# Antibody Fv design against ribosome-binding factor A

Target, ribosome-binding factor A from Chloroflexota: MTNRRLEKVNVNIQRILGTLINMKNQGEVLSPIVSVTEVKISPDFAIAKIFVSIMGDENSVKLCLDSLKNNSKVFRKELSENIYLKKVPKLIFLLDDTLDKVEKMNKLFENLEIPQK

Starting Fv, numbered sequentially along each chain: VH: DVQLQESGPSLVKPSQTLSLTCSVTGDGILIANISWIRKFPGNRLEYMGYVLRKGKKNYNPSLKSRISITRDTSKNQYYLDLNSVTTEDTATYYCANLYLIYWGQGTLVTVSA VL: DIVLTQSPATLSVTPGNSVSLSCRASQSVRRNLHWYQQKSHESPRLLIKYASLRDSGIPSRFRGRGRGTRFRLSINSVETEDFGMYFCQQSKSLPYTFGGGTKLEIK

Structure prediction before any mutation:
């Protein structure tokens, strides 16, 4: 498997898993929005690191991340039902706080009045 | 990368069955759940139904018993059959994954005498 | 079926200006509202999922917001490649449904 093919697998898992995680959260008013920002699958497909950005206060982020980790087998099963892979990896959820900082900045600008041009 | 491609006749006569194939390809990853969508003249989109990896299906009630969505997993091909077509079935037909993330290019099917 | 009503039907804009497109649902779809772009002779392209999450590779000038029955897609500083059709789509209930579209065209 070439590095290019691995990156294509990473991007596609990112898109699909991002949808699957947010399906589980739909209908929950207080549930944080979760973005899958990056996927790094091992060349043998044994594990995949799933980097997530979670919008919320520090406590909500911690609780959501713990929930993702505690439900990793459920997400692995759901992934296997939606795609064909050589091997369906074990999912390791990790926090990516870079996108969260950008999204917090964007929310501040959304609350400001934007001049007409 | 993940690709979907529709194929089939571009012209079908009224009362016949419209039959299309969706071929799924990919580099190390393939989509397992397929939806069919159509776009009518005038830009109205209609979700037609899906078939899941394990064979479960769901059809838009508006199409009732006219529609059949099937698959051949050994060929990574998925099929749409729409029976008893009329000119109102003229549309561009797309296959997509279950969550409408990946779309084929679409194929225009004209129903006319 | 859940009906999605998009407005306006056509929106004319000079490149560089900003626009906002509306989608109203006949009943709550919570956050299960997605936005697609479709240019001439192309298939629909997912822009925004779950009301506010940009799909991979979508420029930051595209922003979505809303929940329940009212949703908006904003495009800041419209570029020439942004002209085309925009559709909202709900995934709360089967059958999934689409809005009638907004045509974004050059002024």
């Amino acid at each position: 498997m070439t590095n290019r093919r691995l990156e294509k697998v990473n991007v596609n898992i990112q898109r699909i898993l991002g949808t699957l995680i947010n399906m589980k959260n739909q209908g929950e008013v207080l549930s944080p929005i979760v973005s899958v920002t990056e996927v790094k699958i091992s060349p043998d497909f044994a594990i995949a690191k799933i980097f997530v950005s979670i919008m919320g206060d520090e406590n909500s982020v911690k609780l959501c991340l713990d929930s993702l980790k505690n439900n990793s087998k459920v997400f692995r099963k759901e992934l296997s039902e939606n795609i064909y892979l050589k091997k369906v990896p074990k999912l390791i959820f990790l926090l990516d706080d870079t996108l969260d900082k950008v999204e917090k900045m964007n929310k501040l600008f959304e609350n400001l009045e934007i001049p007409q041009k | 990368d993940v690709q979907l491609q529709e194929s089939g006749p571009s012209l079908v006569k009224p009362s016949q069955t419209l039959s299309l194939t969706c071929s799924v390809t990919g580099d190390g990853i393939l989509i397992a759940n397929i939806s069919w969508i159509r776009k009518f003249p005038g830009n109205r989109l209609e979700y037609m139904g899906y078939v899941l990896r394990k064979g479960k299906k769901n059809y838009n009630p508006s199409l009732k018993s006219r529609i059949s969505i099937t698959r051949d997993t050994s060929k990574n091909q998925y099929y749409l059959d729409l029976n008893s077509v009329t000119t109102e079935d003229t549309a561009t037909y797309y296959c997509a994954n279950l969550y409408l993330i990946y779309w084929g290019q679409g194929t225009l099917v004209t129903v006319s005498a | 079926d859940i009906v999605l009503t998009q407005s306006p039907a056509t929106l004319s804009v000079t490149p560089g200006n900003s626009v906002s497109l509306s989608c109203r649902a006949s009943q709550s779809v919570r956050r299960n509202l997605h936005w697609y772009q479709q240019k001439s002779h192309e298939s629909p392209r997912l822009l925004i999922k779950y009301a506010s999450l940009r799909d991979s590779g979508i420029p930051s000038r595209f922003r979505g917001r809303g929940r329940g029955t009212r949703f908006r897609l904003s495009i800041n500083s419209v570029e020439t490649e942004d002209f085309g059709m925009y559709f909202c789509q709900q995934s709360k209930s089967l059958p999934y449904t689409f809005g009638g579209g907004t045509k974004l065209e050059i002024k």

All structures and effects on binding here are a computational model's estimates, not measurements.

## CDR-H1 and CDR-L1

The first round makes VH I29Y, replacing a CDR-H1 isoleucine that rests against target V9, N12, I83 and L85. The variant probably binds far less strongly and is dropped. The model cannot place it reliably, perhaps because tyrosine is too bulky for this mostly hydrophobic pocket.

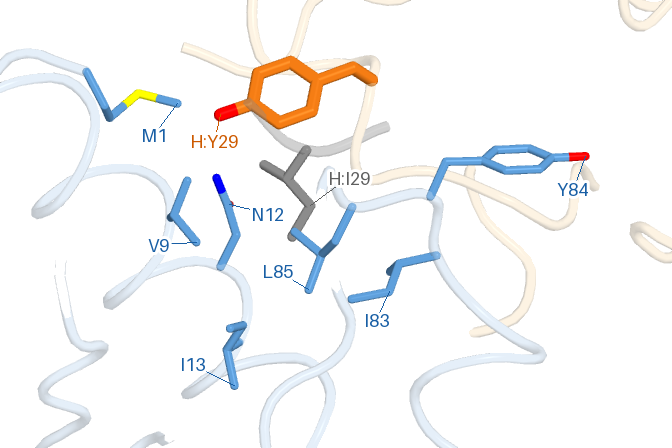
VH I29Y overlaid on the parent pose near target V9, N12, I83 and L85, with the old side chain gray, the new one orange and target residues blue. Only one of the repeated predictions is pictured each time, with dashes for its possible hydrogen bonds; the text counts only contacts that most of the models share.

The next round pairs VH G28S with VL R30E. The glycine grazes target V9, F45 and Y84–K86, while the arginine lies against target G27. Grafting both onto the parent sequence is predicted to loosen its grip greatly, so neither stays. No trustworthy pose emerges to show whether the added side chain or the reversed charge matters more.

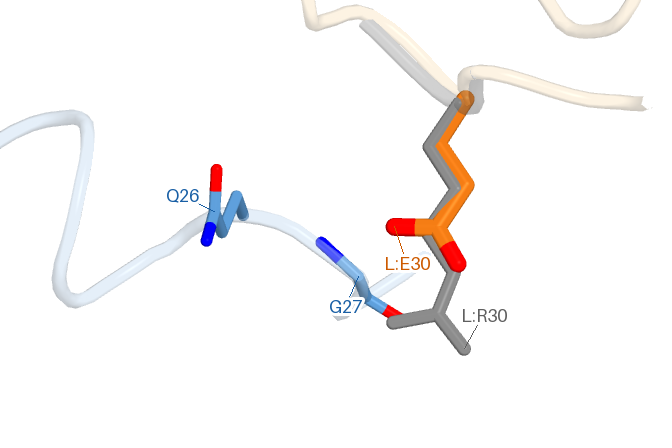
VL R30E overlaid on the parent pose beside target Q26 and G27.

## The helical face of the target

VH I101L changes a CDR-H3 residue that touches only target R15. The variant gains predicted affinity and becomes the parent sequence. Leucine keeps that contact, adds a backbone hydrogen bond with R15 and reaches target I16, while VL Y50 gains a hydrogen bond to the target T19 backbone. Branching farther from the main chain seems to fit this helix better.

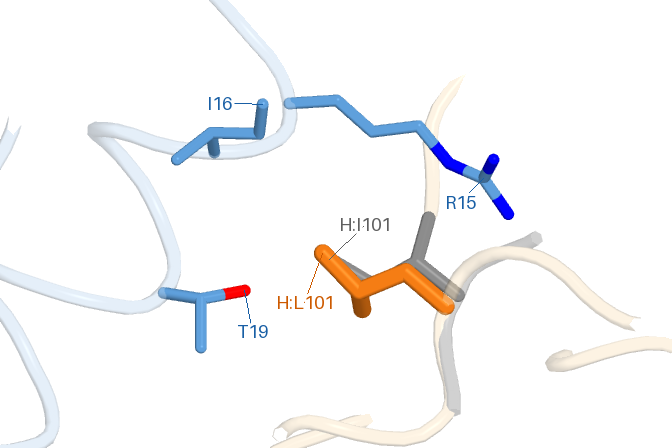
VH I101L with target R15, I16 and T19.

VH D27N comes with VH L30F. The aspartate forms salt bridges with target R5 and K8, and the leucine lies against target Y84, their backbones hydrogen bonded. The predicted annotation is affinity-reducing, and the pair is discarded. Phenylalanine preserves the Y84 contacts, but asparagine only touches and hydrogen bonds to R5, and VH D1 loses a hydrogen bond to target N12. The missing charge is a plausible cause, though not an isolated one.

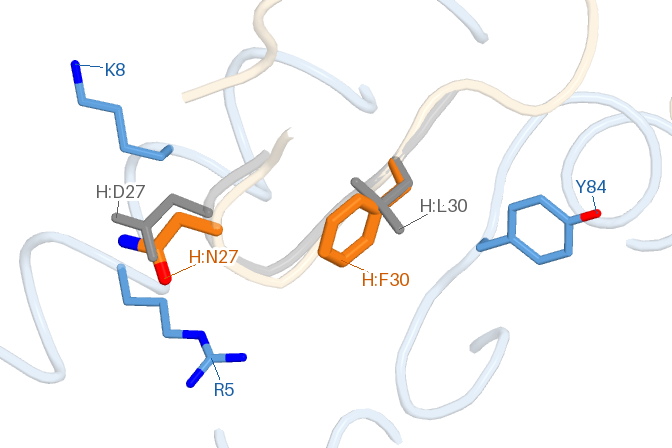
VH D27N and L30F with target R5, K8 and Y84.

In CDR-L2, VL Y50F accompanies VL S52I. The tyrosine covers target T19, N22, M23 and Q26 and bonds to the T19 backbone, whereas the serine only brushes target I33. For predicted binding the pair is beneficial, and both join the parent sequence. Phenylalanine covers the same residues without the hydrogen bond, and isoleucine settles against target I33 and M55. Extra buried nonpolar surface may explain the gain.

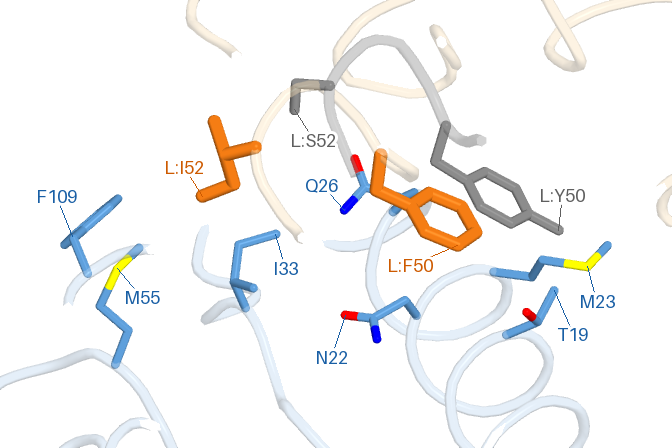
VL Y50F and S52I with target T19, N22, M23, Q26, I33 and M55.

## The target S80–L85 segment and neighboring helices

The next round combines VH I29Q and VH R53I. VH I29 contacts target N12, I83 and L85; VH R53, in CDR-H2, hydrogen bonds to the backbone of target S80 and I83 and leans on E81 and Y84. This form is expected to grip far less tightly and is set aside. Glutamine touches only target V9 and I83, the new isoleucine only Y84, and VH A32 loses its backbone bond to target N82. A polar group in the pocket and the lost hydrogen bonds could both contribute.

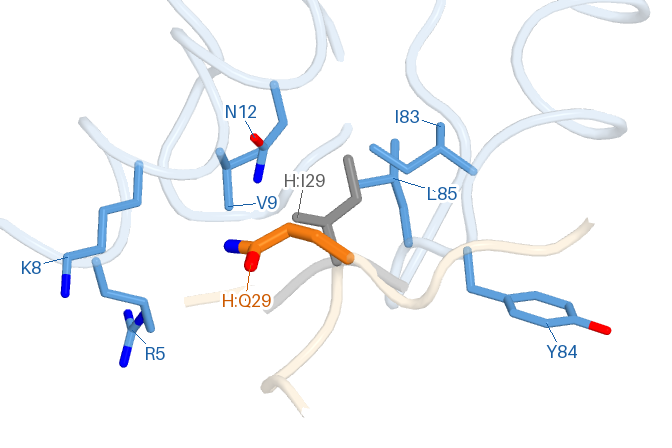
VH I29Q with target V9, N12, I83 and L85.

VH R53M replaces the same arginine, alongside VH Y102K, where the tyrosine hydrogen bonds to target N12 and lies across R15 and I16. The variant probably binds much less strongly and is dropped. Methionine still touches target E81 and Y84 but cannot supply arginine's hydrogen bonds. Lysine finds no lasting contact, possibly repelled by target R15, and the pose shifts.

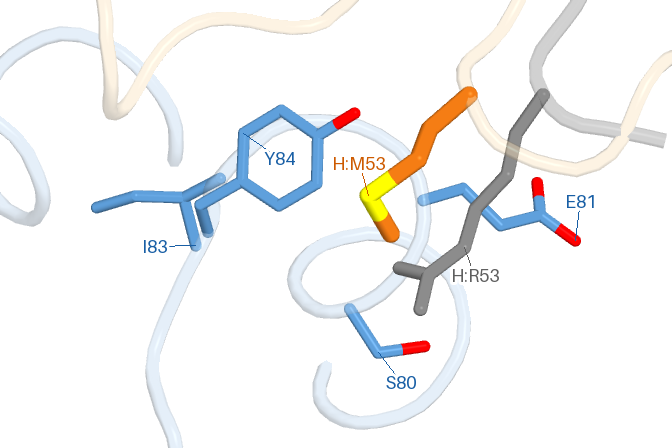
VH R53M with target S80, E81, I83 and Y84.

VL N32W enlarges a CDR-L1 residue that meets target Q26. Adding it to the parent sequence loosens the modelled grip, so it is left out. Tryptophan keeps Q26 and also reaches target M23, so the contacts do not explain the loss.

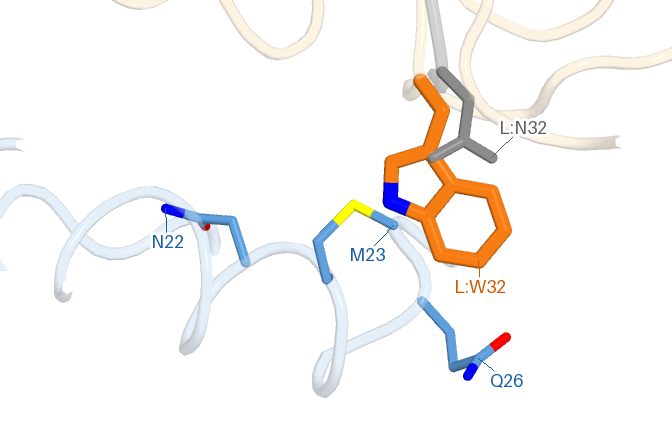
VL N32W with target N22, M23 and Q26.

VH I31L and VH Y102E alter an isoleucine that skims target I16, N82 and Y84, and the tyrosine on target N12, R15 and I16. The variant loses much of its predicted affinity and is discarded. Leucine makes no stable contact. Glutamate forms a salt bridge with R15 but gives up the ring's packing and the N12 bond, suggesting that charge alone is a poor substitute.

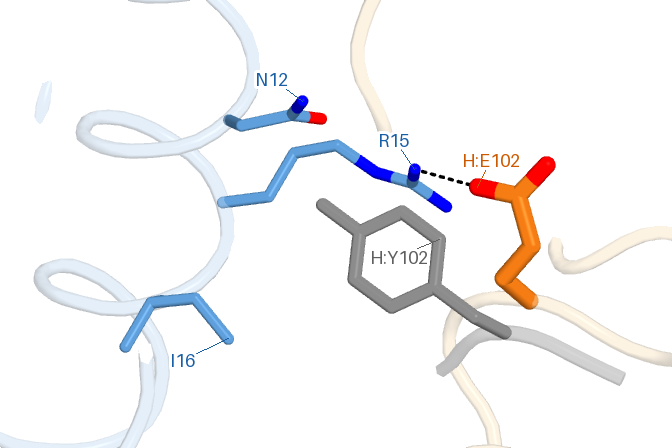
VH Y102E with target N12, R15 and I16.

VL F50L removes the ring covering target T19, N22, M23 and Q26. The computed annotation is affinity-reducing, and phenylalanine stays. Leucine reaches only N22. Since tyrosine and phenylalanine both span the patch, a broad aromatic face appears to be what counts.

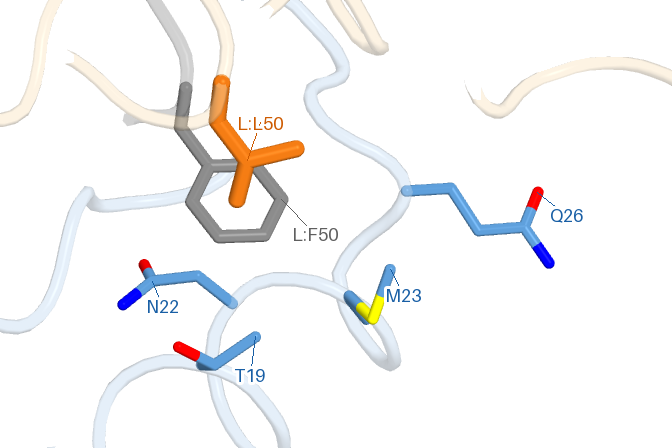
VL F50L with target T19, N22, M23 and Q26.

VH R53F is paired with VL R54Y. The VH arginine bonds to the target S80 and I83 backbone, while the VL arginine has no persistent partner. The pair is predicted to be detrimental to binding and is not kept. Phenylalanine touches only target Y84. Tyrosine reaches target L108 and nearby VL residues engage target N111, but these gains apparently do not offset the lost hydrogen bonds.

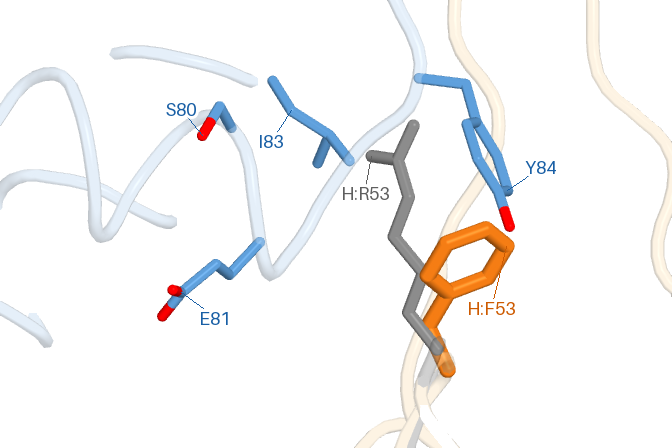
VH R53F with target S80, E81, I83 and Y84.

## The basic patch at target R5, K8 and R15

VH D27K reverses the charge that pairs with target R5, and VL R54F replaces the unengaged VL arginine. This form is computed to grip far less tightly and is dropped. Its pose is too uncertain to read, although lysine facing target R5 and K8 could well be repelled.

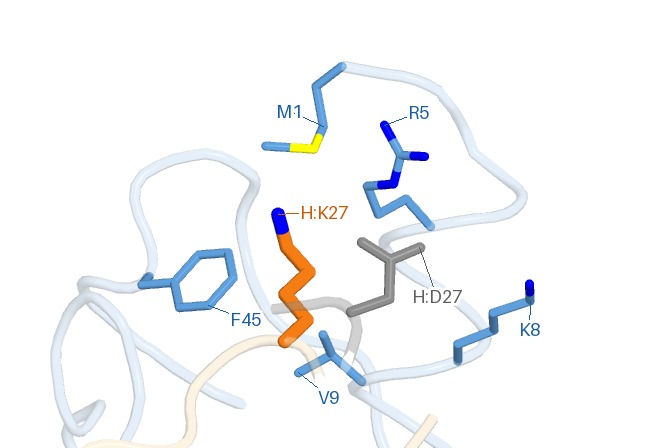
VH D27K overlaid on the parent pose near target R5 and K8.

VH L98I and VH L101E change two CDR-H3 leucines, the first just grazing target N82, the second resting on target R15 and I16 with a backbone bond to R15. The variant probably binds far less strongly, and both leucines stay. Isoleucine still grazes N82, while glutamate only skims R15 and target T19. Despite the nearby positive charge, VH 101 seems to need nonpolar packing.

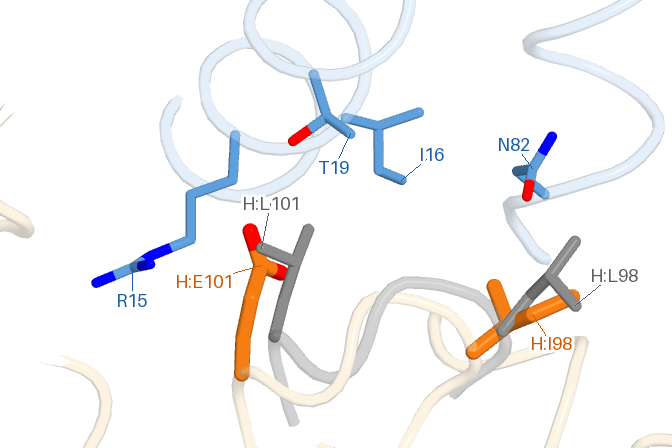
VH L101E and L98I with target R15, I16, T19 and N82.

## The target Q26–I33 surface and the VH contacts

VL R31L comes with VL N32L. Both original residues contact target Q26, and the arginine also meets target I33. Grafting the pair onto the parent sequence improves its predicted grip, and both are carried forward. The leucines retain these contacts, and VL L31 adds target L112. VL I52 and R63 gain target N111 and VL R65 gains P115, although VL F50 leaves Q26 and VL I52 leaves I33. Closer packing against the target's C-terminal region may be responsible.

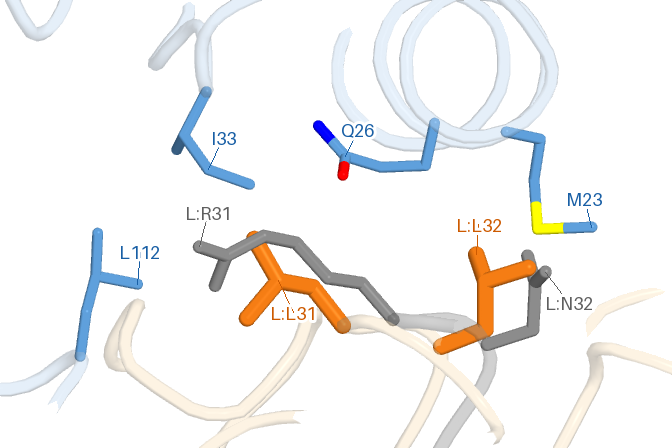
VL R31L and N32L with target M23, Q26, I33 and L112.

VH G28K adds a long side chain where glycine passes close to target R5, V9 and Y84–K86. The variant loses predicted affinity and is set aside. Lysine only brushes Y84, and VH D27 loses its packing against target K8. The loop may need glycine's small size or flexibility, which would also fit the serine variant.

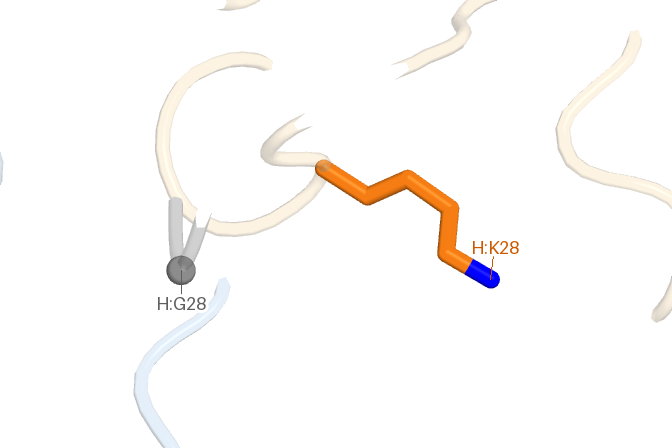
VH G28K with the parent binder overlaid on the new pose, where no target residue is close enough to draw.

VH L101F and VL L31Y put rings in place of the leucine on target R15 and I16 and the leucine on target Q26, I33 and L112. The predicted annotation is strongly affinity-reducing, so neither is kept. Phenylalanine only skims target R15 and T19, and VH Y102 loses its bond to target N12. Tyrosine keeps I33 but trades Q26 and L112 for target N22, S31 and a hydrogen bond to the P32 backbone. Either ring may be too large for its site.

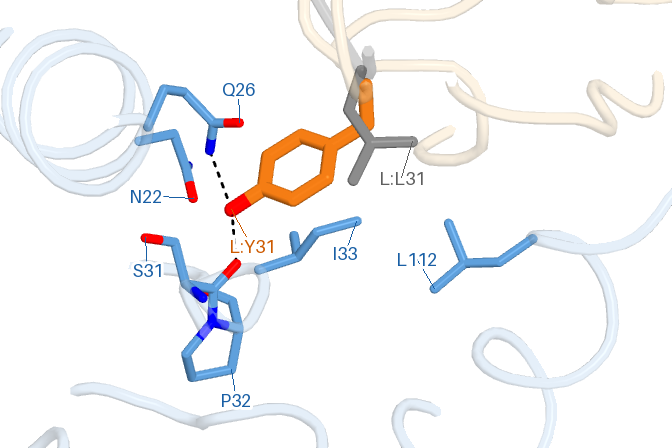
VL L31Y with target N22, Q26, S31, P32, I33 and L112.

VH Y99V and VL D55T replace the tyrosine on target T19, L20 and M23 and the aspartate paired with target R15. For modelled binding the pair is highly detrimental, and it is dropped. No dependable pose results, but valine has less reach and threonine cannot form a salt bridge, so either could matter.

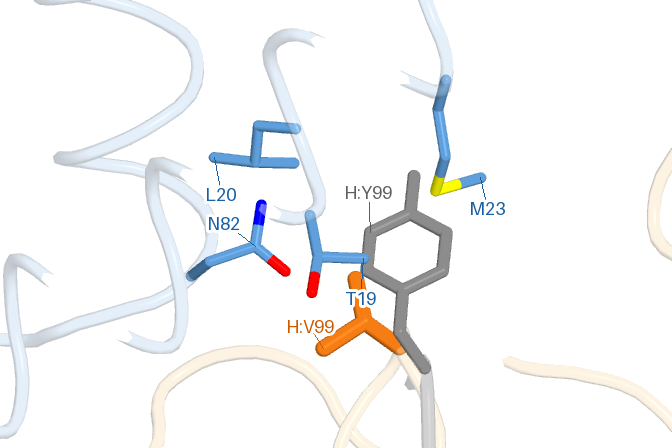
VH Y99V with target T19, L20 and M23.

VH A32M accompanies VL L53R. The alanine sits against target N82, I83 and Y84, bonded to N82 backbone to backbone, and the leucine touches target I33. This form is predicted to grip far less tightly and is discarded. Both new residues keep those contacts, yet VH D27 loses target K8 and VH R53 loses its bond to target S80. Methionine may crowd the site, or arginine may suit nonpolar I33 poorly.

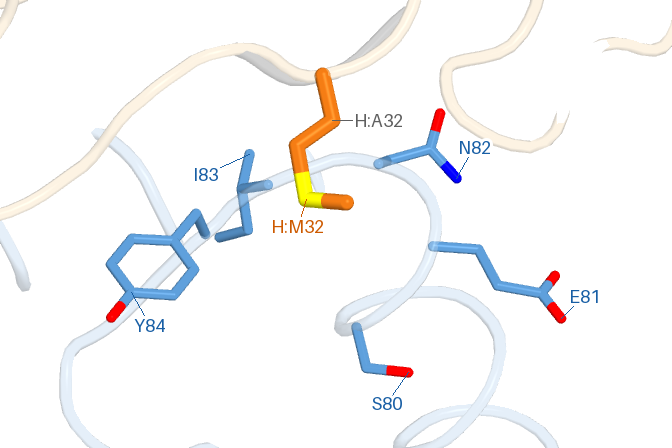
VH A32M with target S80, E81, N82, I83 and Y84.

## The whole interface

The best design carries VH I101L and VL R31L, N32L, Y50F and S52I. It has a confidently modelled interface and is predicted to bind far better than the starting Fv.

Final sequence: VH: DVQLQESGPSLVKPSQTLSLTCSVTGDGILIANISWIRKFPGNRLEYMGYVLRKGKKNYNPSLKSRISITRDTSKNQYYLDLNSVTTEDTATYYCANLYLLYWGQGTLVTVSA VL: DIVLTQSPATLSVTPGNSVSLSCRASQSVRLLLHWYQQKSHESPRLLIKFAILRDSGIPSRFRGRGRGTRFRLSINSVETEDFGMYFCQQSKSLPYTFGGGTKLEIK

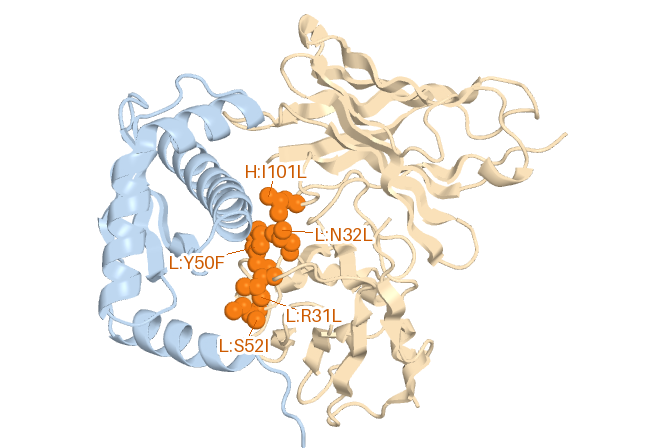
The final complex, with the target pale blue, the binder pale orange and side chains that differ from the start as orange spheres.

On the target's helical face, the predictions favor leucine at VH 101 against R15 and I16, and an aromatic ring at VL 50 over T19, N22 and M23. They also favor aliphatic side chains at VL 31, 32 and 52, which together cover target Q26, I33 and L108–L112, though these arrive in paired mutations.

Along target S80–L85, the predictions favor compact, hydrophobic VH I29, a glycine at VH 28, small VH A32 and the hydrogen-bonding VH R53. They also support keeping the tyrosines at VH 99 and 102, and the acidic VH D27 and VL D55 opposite the target's basic residues. Apart from VH 28 and 29, that evidence comes only from double mutants.

The changes to avoid, on these predictions, are large rings at VH 29, VH 101, VL 31 or VL 32, charges in place of nonpolar or aromatic packing, and nonpolar substitutes for the arginine that holds the target's backbone.